The target was a glutaredoxin domain-containing protein from Pentapetalae.

Target sequence: MDRVKNMVFERPVVVFSKSSCILSHTVKSLFNDFGVNPTIYELDEIARGREIEQALSVLGCSTLPTVFIGGELVGGANEIMSLQLKSDLKPMLIRAGALWLDLFSIQNVQCGMAQ

Starting nanobody (VHH), numbered sequentially along the chain: EVQLLESGGGEVQPGGSLRLSCAASGFTDDYSIMSWYRQAPGKQREWVSVIYPDGYIAYAESVKGRFTISRDNAKNTLYLQMSSLRAEDTAVYYCAKKVLLDGLRIEEYWGQGTLVTVKP

Predicted starting complex, target first:
């Protein structure tokens, strides 16, 4: 429980997925179109992936991908696409500080890619 | 019980500096996302900056390079150091704190605001 809380509350966009999940590719592509670099946890590739998947299931997040923006559960691919169609996704990303705008700030560097 | 209290606002000349503070009290969990917002007269409230628990920071384009967000976890206080202030920075500045409750539910708290006036 606390591990999932930390994961979702430490980055502006967090995606839980498995490397075999085709729907998470669609979600990743949409974020890339906004210039957003999400933090992606491939649960089949990380050491504690089963523990995290079990924690998500207890919370009612039994389907992947599962997306959090600004610490808030958004849902999966359908929910993300619905927000985009309603023009609600970009304002949510802005308020989370998720836009890929400051490559020279160490606080904005994702996955250790320093500029 | 829980409270966010902003302070440090006031009148300042263009090019001047102010440091805003937001003291958080009554919270049992300091693990939070904290933000600054501002609202100028006749305008919508706009996001200014955010700081995440592990130190990730982002700023609105209009304030980058002039404002610095920080937090002191020991004092449960969020800061906004403002420099090179301009007339367009005149606004009521609000502190917001987002906490994660059971079941990954979000609760967001707001302060009452502190007025910053940059004289023409």
């Amino acid at each position: 429980m606390d591990r999932v809380k930390n994961m979702v509350f430490e980055r502006p966009v967090v995606v839980f997925s498995k490397s075999s999940c085709i729907l998470s590719h669609t979600v990743k592509s949409l974020f890339n179109d906004f210039g957003v670099n999400p933090t992606i946890y491939e649960l089949d590739e990380i050491a504690r992936g089963r523990e995290i998947e079990q924690a998500l299931s207890v919370l009612g997040c039994s389907t992947l991908p599962t997306v959090f923006i600004g610490g808030e559960l958004v849902g999966g691919a359908n929910e993300i696409m619905s927000l985009q169609l309603k023009s609600d996704l970009k304002p949510m990303l802005i308020r989370a500080g998720a836009l890929w705008l400051d490559l020279f700030s160490i606080q904005n560097v994702q996955c250790g890619m320093a500029q | 019980e829980v409270q966010l209290l902003e302070s440090g606002g006031g009148e300042v000349q263009p090019g001047g500096s102010l440091r805003l503070s937001c003291a958080a009290s009554g919270f049992t969990d300091d693990y939070s996302i904290m933000s600054w917002y501002r609202q100028a007269p006749g305008k919508q409230r706009e996001w200014v900056s955010v700081i995440y628990p592990d130190g990730y920071i982002a700023y609105a384009e209009s304030v980058k390079g002039r404002f610095t967000i920080s937090r002191d976890n020991a004092k449960n206080t969020l800061y906004l150091q403002m420099s090179s202030l301009r007339a367009e920075d005149t606004a009521v500045y609000y502190c917001a704190k987002k906490v994660l409750l059971d079941g990954l539910r979000i609760e967001e708290y707001w302060g009452q605001g502190t007025l910053v006036t940059v004289k023409p």

All structures and binding effects described here were computed, not measured in a laboratory.

The first design changed the starting binder by D29F, Y31N and I106L, and was predicted to reduce affinity greatly. Binder Asp29 had formed a salt bridge with target Lys5, binder Tyr31 had hydrogen-bonded to target Asn6 and Glu10, and binder Ile106 had rested against target Phe9, Gly71 and Glu72. The variant could not be placed reliably, and no single change could be blamed. The starting sequence remained the working design.

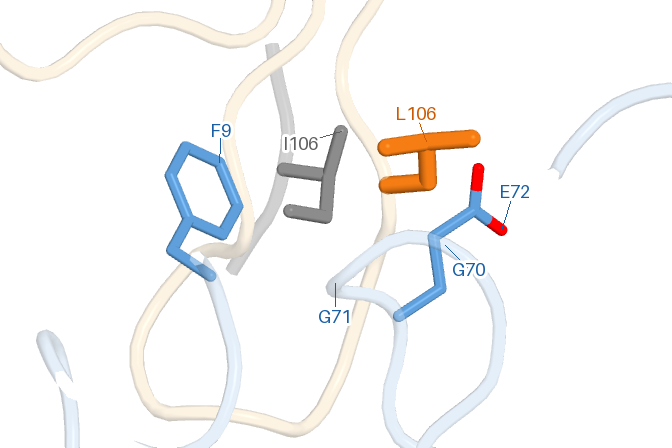
I106L overlaid on the earlier pose near target Phe9 and Glu72, with the old side chain gray, the new one orange and target residues blue. Each close-up shows one of several predicted models, with close polar atoms joined by dashes; some don't hold up in repeat predictions, and the text doesn't count them.

Together, I33L, Y52Q and D54K appeared to impair predicted binding severely. Binder Ile33 had touched target Phe9, while Tyr52 in CDR2 had covered target Glu10, Arg11 and Pro12. Binder Asp54 had paired with target Arg11, which a lysine might repel, though no dependable complex emerged to confirm this.

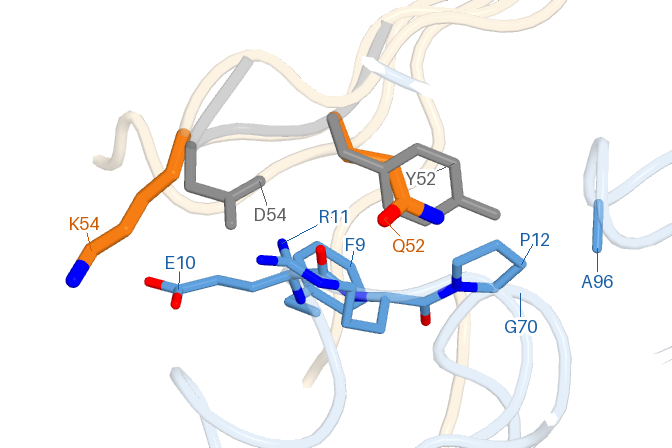
Y52Q and D54K on the earlier pose, beside target Glu10, Arg11 and Pro12.

Versus the working design, the combination of S32Y, I33L, Y56F and G103S was predicted to bind far worse. Phenylalanine lacked the hydroxyl with which binder Tyr56 probably bonded to the backbone of target Gly97. The binding mode became uncertain, and that loss could not be separated from the other changes.

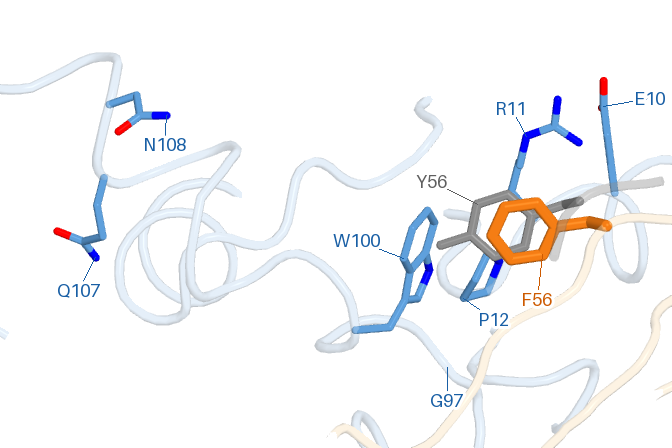
Y56F with target Arg11, Pro12 and Gly97.

For the modelled complex, the variant with I33Y, K98N, G103I and I106N was strongly affinity-reducing. Lys98 in CDR3 had formed a salt bridge with target Glu72 and a hydrogen bond to the target's Gly70 backbone. The asparagines removed that charge and a nonpolar partner for target Phe9. Either might have contributed, but the new contacts were unresolved.

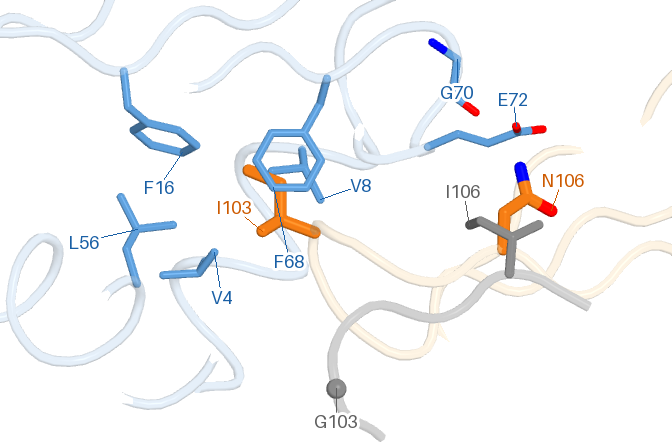
I106N and G103I on the earlier pose, with target Val4, Phe68 and Glu72.

S32E alone appeared to impair computed binding sharply. Ser32 in CDR1 had only grazed target Phe9, and the glutamate variant had no reliable placement, so the contacts did not explain the loss.

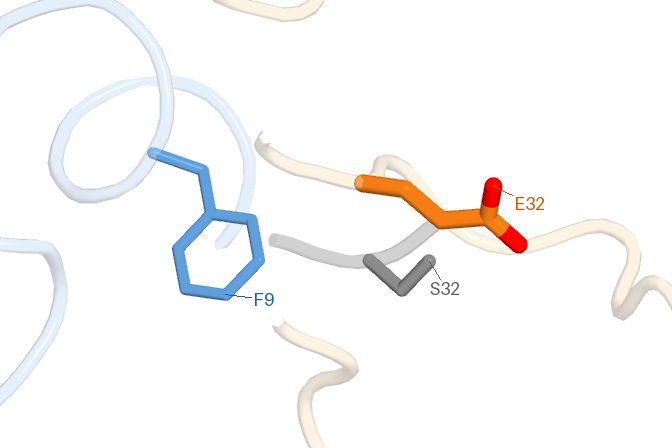
S32E beside target Phe9.

Compared with the working design, Y52L was expected to bind much worse. Binder Tyr52 had spanned target Glu10 to Pro12 and hydrogen-bonded to the backbone of target Ala96. Leucine offered neither a broad ring nor a hydroxyl, a plausible reason why no convincing complex was found.

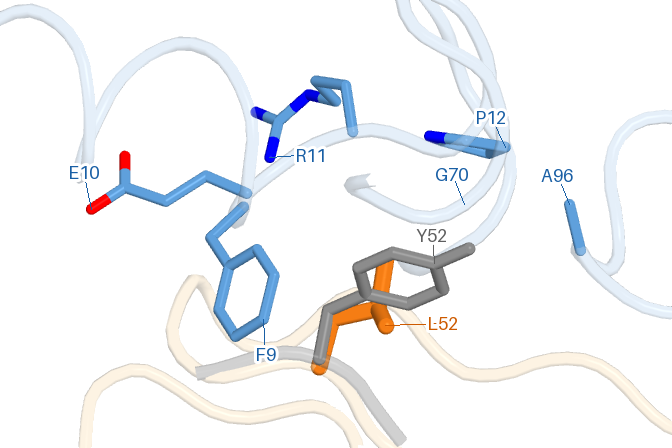
Y52L on the earlier pose, near target Arg11, Pro12 and Ala96.

Y56P was a strongly affinity-reducing change in the prediction. Binder Tyr56 had leaned on target Pro12 and bonded to target Gly97. Proline probably could not reach these partners and may also have distorted CDR2, although the resulting arrangement was uncertain.

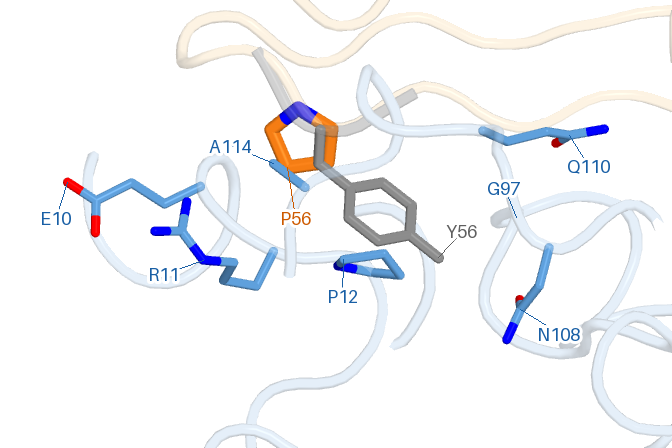
Y56P with target Pro12 and Gly97.

L100F appeared to improve predicted binding. Leu100 in CDR3 had contacted target Lys5 and Phe9. Phenylalanine gave up a backbone hydrogen bond to that lysine, but kept both neighbours and also reached target Val8, while binder Tyr52 gained contact with target Phe9. The larger ring probably covered this nonpolar stretch of helix more fully. L100F entered the working design.

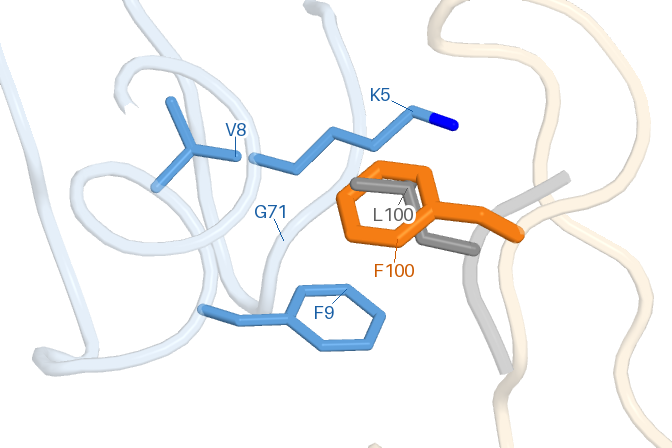
L100F against target Lys5, Val8 and Phe9.

Versus this new working design, Y31H, Y52A and D54S together were predicted to bind far worse. Alanine removed the ring of binder Tyr52 from target Phe9 through Pro12, while the other changes altered the partners of target Asn6 and Arg11. The earlier Y52L result made the missing ring a suspect, but there was no trustworthy structure to inspect.

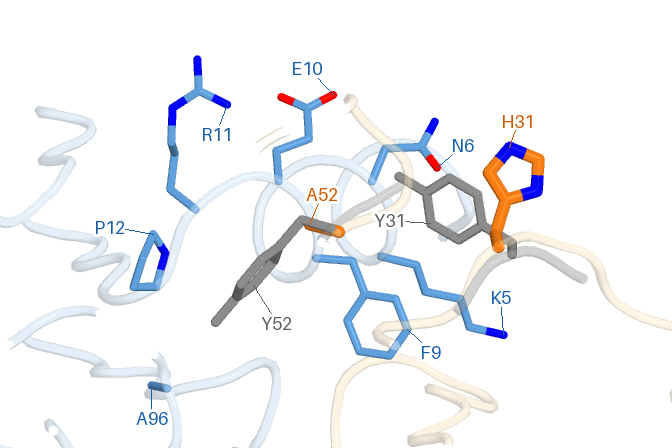
Y52A and Y31H on the earlier pose, with target Asn6, Phe9 and Pro12.

In the computed complex, I106L on its own was strongly affinity-reducing. Leucine in CDR3 touched target Phe9 and Glu72 just as isoleucine had, but the binder shifted. Its Tyr31 lost a hydrogen bond to target Asn6, and its Tyr37 and Tyr52 parted from target Arg95 and Phe9, respectively. Different side-chain branching may thus have unsettled distant contacts in this sequence.

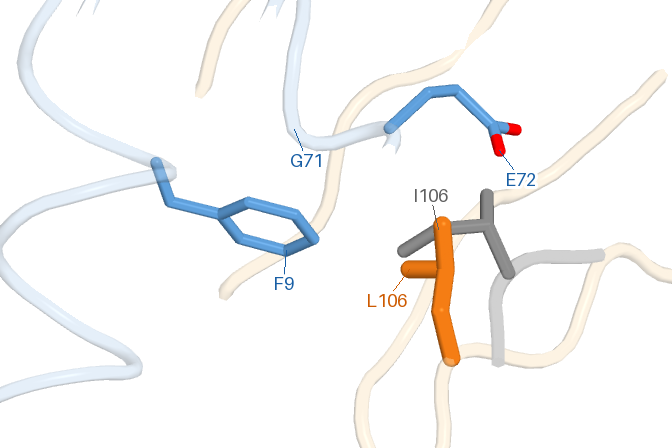
I106L beside target Phe9, Gly71 and Glu72.

V50N appeared to weaken predicted binding greatly. Val50 in CDR2 had only brushed target Ala96 and Gly97, too little to account for the result, and the variant found no clear placement. A polar amide may have been poorly accommodated there.

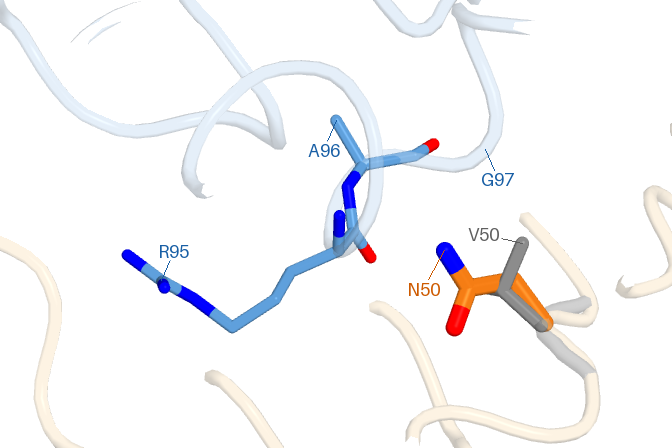
V50N on the earlier pose, near target Ala96 and Gly97.

Against the working design, Y52I was computed to bind much worse. No reliable complex emerged. Like leucine, isoleucine kept hydrophobic character at binder position 52, but presumably could not replace the flat ring or its hydrogen bond to target Ala96.

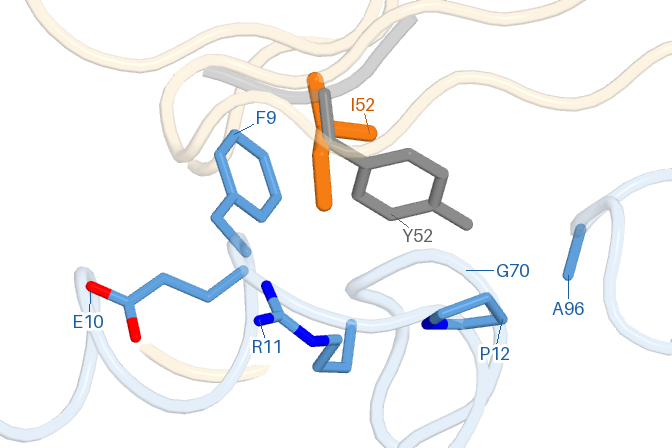
Y52I on the earlier pose, with target Phe9, Pro12 and Ala96.

The variant with Y52R, D54R and I106L was predicted to be heavily affinity-reducing. It replaced both a packing partner and a salt-bridge partner of target Arg11 with positive charges. Repulsion was plausible, but the geometry was uncertain and I106L had already been harmful alone.

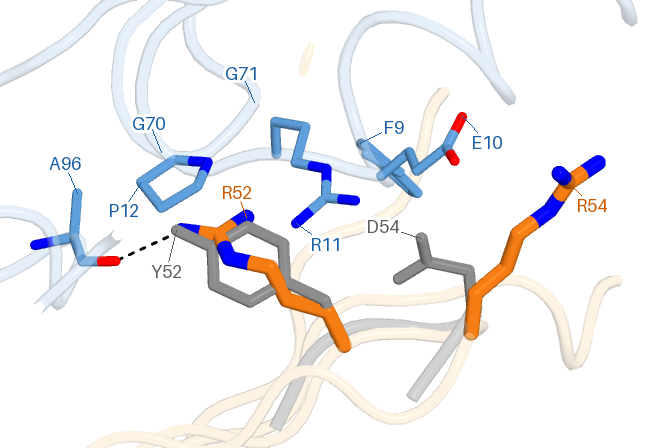
Y52R and D54R near target Glu10, Arg11 and Pro12.

Together, D54S, D102E and I106L appeared to improve modelled binding. Binder Asp54 had paired with target Arg11 but sat close to the like-charged target Glu10. Serine surrendered the salt bridge and hydrogen-bonded to that glutamate's backbone, perhaps relieving repulsion. Binder residue 102 made no lasting target contact before or after, and binder Leu106 touched target Gly71 as well as Phe9 and Glu72. Elsewhere, binder Ile33, Tyr52 and Tyr56 gained packing against target Gly70, Ala96 and Gly97, respectively, though some other contacts lapsed. No change could be credited alone, and the effect of I106L evidently depended on its companions. All three were carried forward.

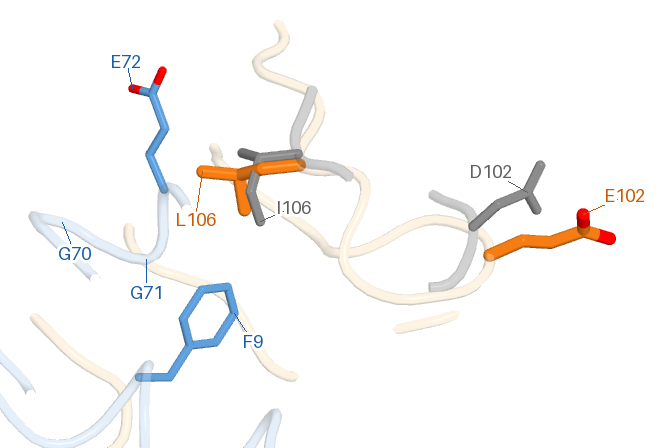
I106L and D102E with target Phe9, Gly71 and Glu72.

Versus the updated working design, Y31F, A58G, Y59M and E107G together were predicted to bind better. Phe31 in CDR1 retained the tyrosine's contacts with target Asn6 and Phe9 and added target Lys5, suggesting that the hydroxyl was dispensable. Binder Gly58 touched target Gly97 more lightly than alanine had, binder Met59 just reached target Trp100, and binder position 107 still had no steady partner. The source of the gain was not isolated, and all four joined the working design.

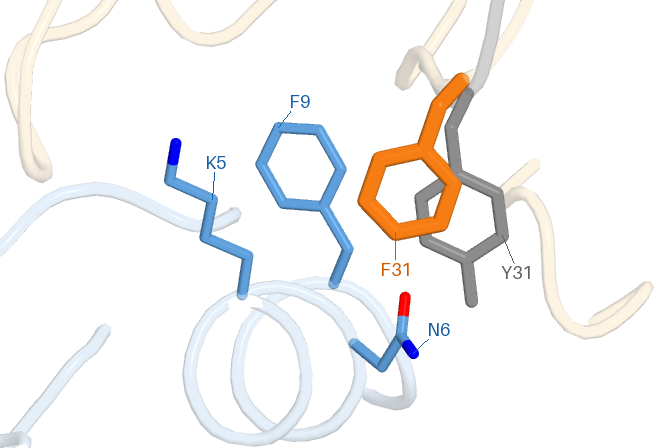
Y31F against target Lys5, Asn6 and Phe9.

In this background, Y52L was an affinity-reducing change in the prediction. Leucine still touched target Arg11 and Pro12, but lost target Phe9 and Ala96, including the backbone hydrogen bond. Binder Phe31 also parted from target Lys5. The penalty was milder than before, yet again suggested that tyrosine's reach mattered.

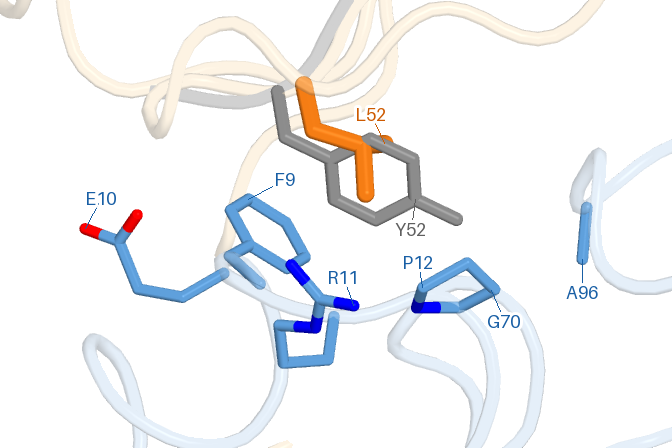
Y52L among target Phe9, Arg11, Pro12 and Ala96.

The set S32L, Y52W, P53E and Y56F appeared to impair predicted binding severely. It removed the hydroxyls of both CDR2 tyrosines that had bonded to the target backbone, and put a charge where binder Pro53 had met target Phe9. Without a credible complex or separate tests, their shares of the loss remained unknown.

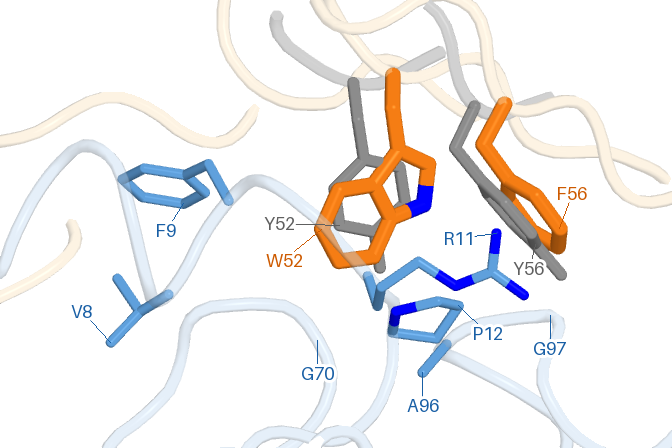
Y52W and Y56F near target Pro12, Ala96 and Gly97.

Relative to the working design, F100W was expected to bind about equally well. Tryptophan kept the contacts with target Lys5, Val8 and Phe9. Both it and the backbone of binder Leu101 gained hydrogen bonds to target Lys5, while binder Phe31 lost touch with that residue. The added bonds brought no evident net benefit, and phenylalanine was retained.

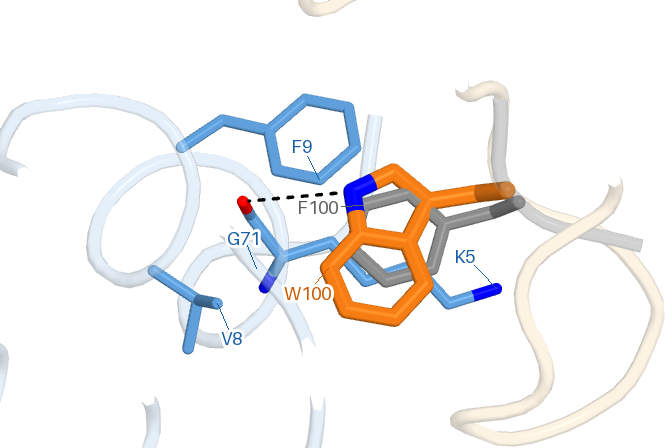
F100W against target Lys5, Val8 and Phe9.

The best design overall carried Y31F, D54S, A58G, Y59M, L100F, D102E, I106L and E107G, and was predicted to bind far better than the start, with a confidently modelled interface.

Final sequence: EVQLLESGGGEVQPGGSLRLSCAASGFTDDFSIMSWYRQAPGKQREWVSVIYPSGYIGMAESVKGRFTISRDNAKNTLYLQMSSLRAEDTAVYYCAKKVFLEGLRLGEYWGQGTLVTVKP

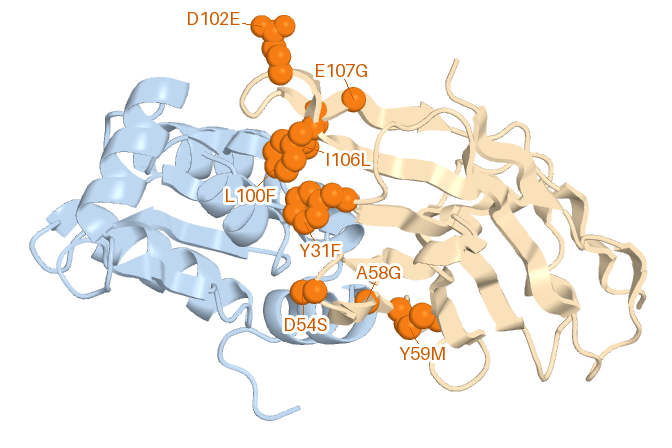
The final complex, with the target pale blue, the binder pale orange and side chains that differ from the start as orange spheres.

The predictions favored a binder that surrounded target Phe9 with nonpolar surface, supplied by its Phe31, Ile33, Tyr52, Pro53, Phe100 and Leu106. At binder position 100 they preferred an aromatic ring reaching target Val8, with phenylalanine sufficient. They favored tyrosines at binder positions 52 and 56, covering target Arg11 and Pro12 while bonding to the backbone of target Ala96 and Gly97. A small, neutral serine at binder position 54 suited target Glu10, at least in combination. Around this core, binder Trp47 lay against target Ile94 and Arg95, binder Lys98 bonded to target Gly70, and binder Leu104 met the hydrophobic target residues Val4, Leu59 and Phe68. In the binder, the predictions argued against replacing Tyr52, placing proline at 56, glutamate at 32 or asparagine at 50, and making I106L on its own.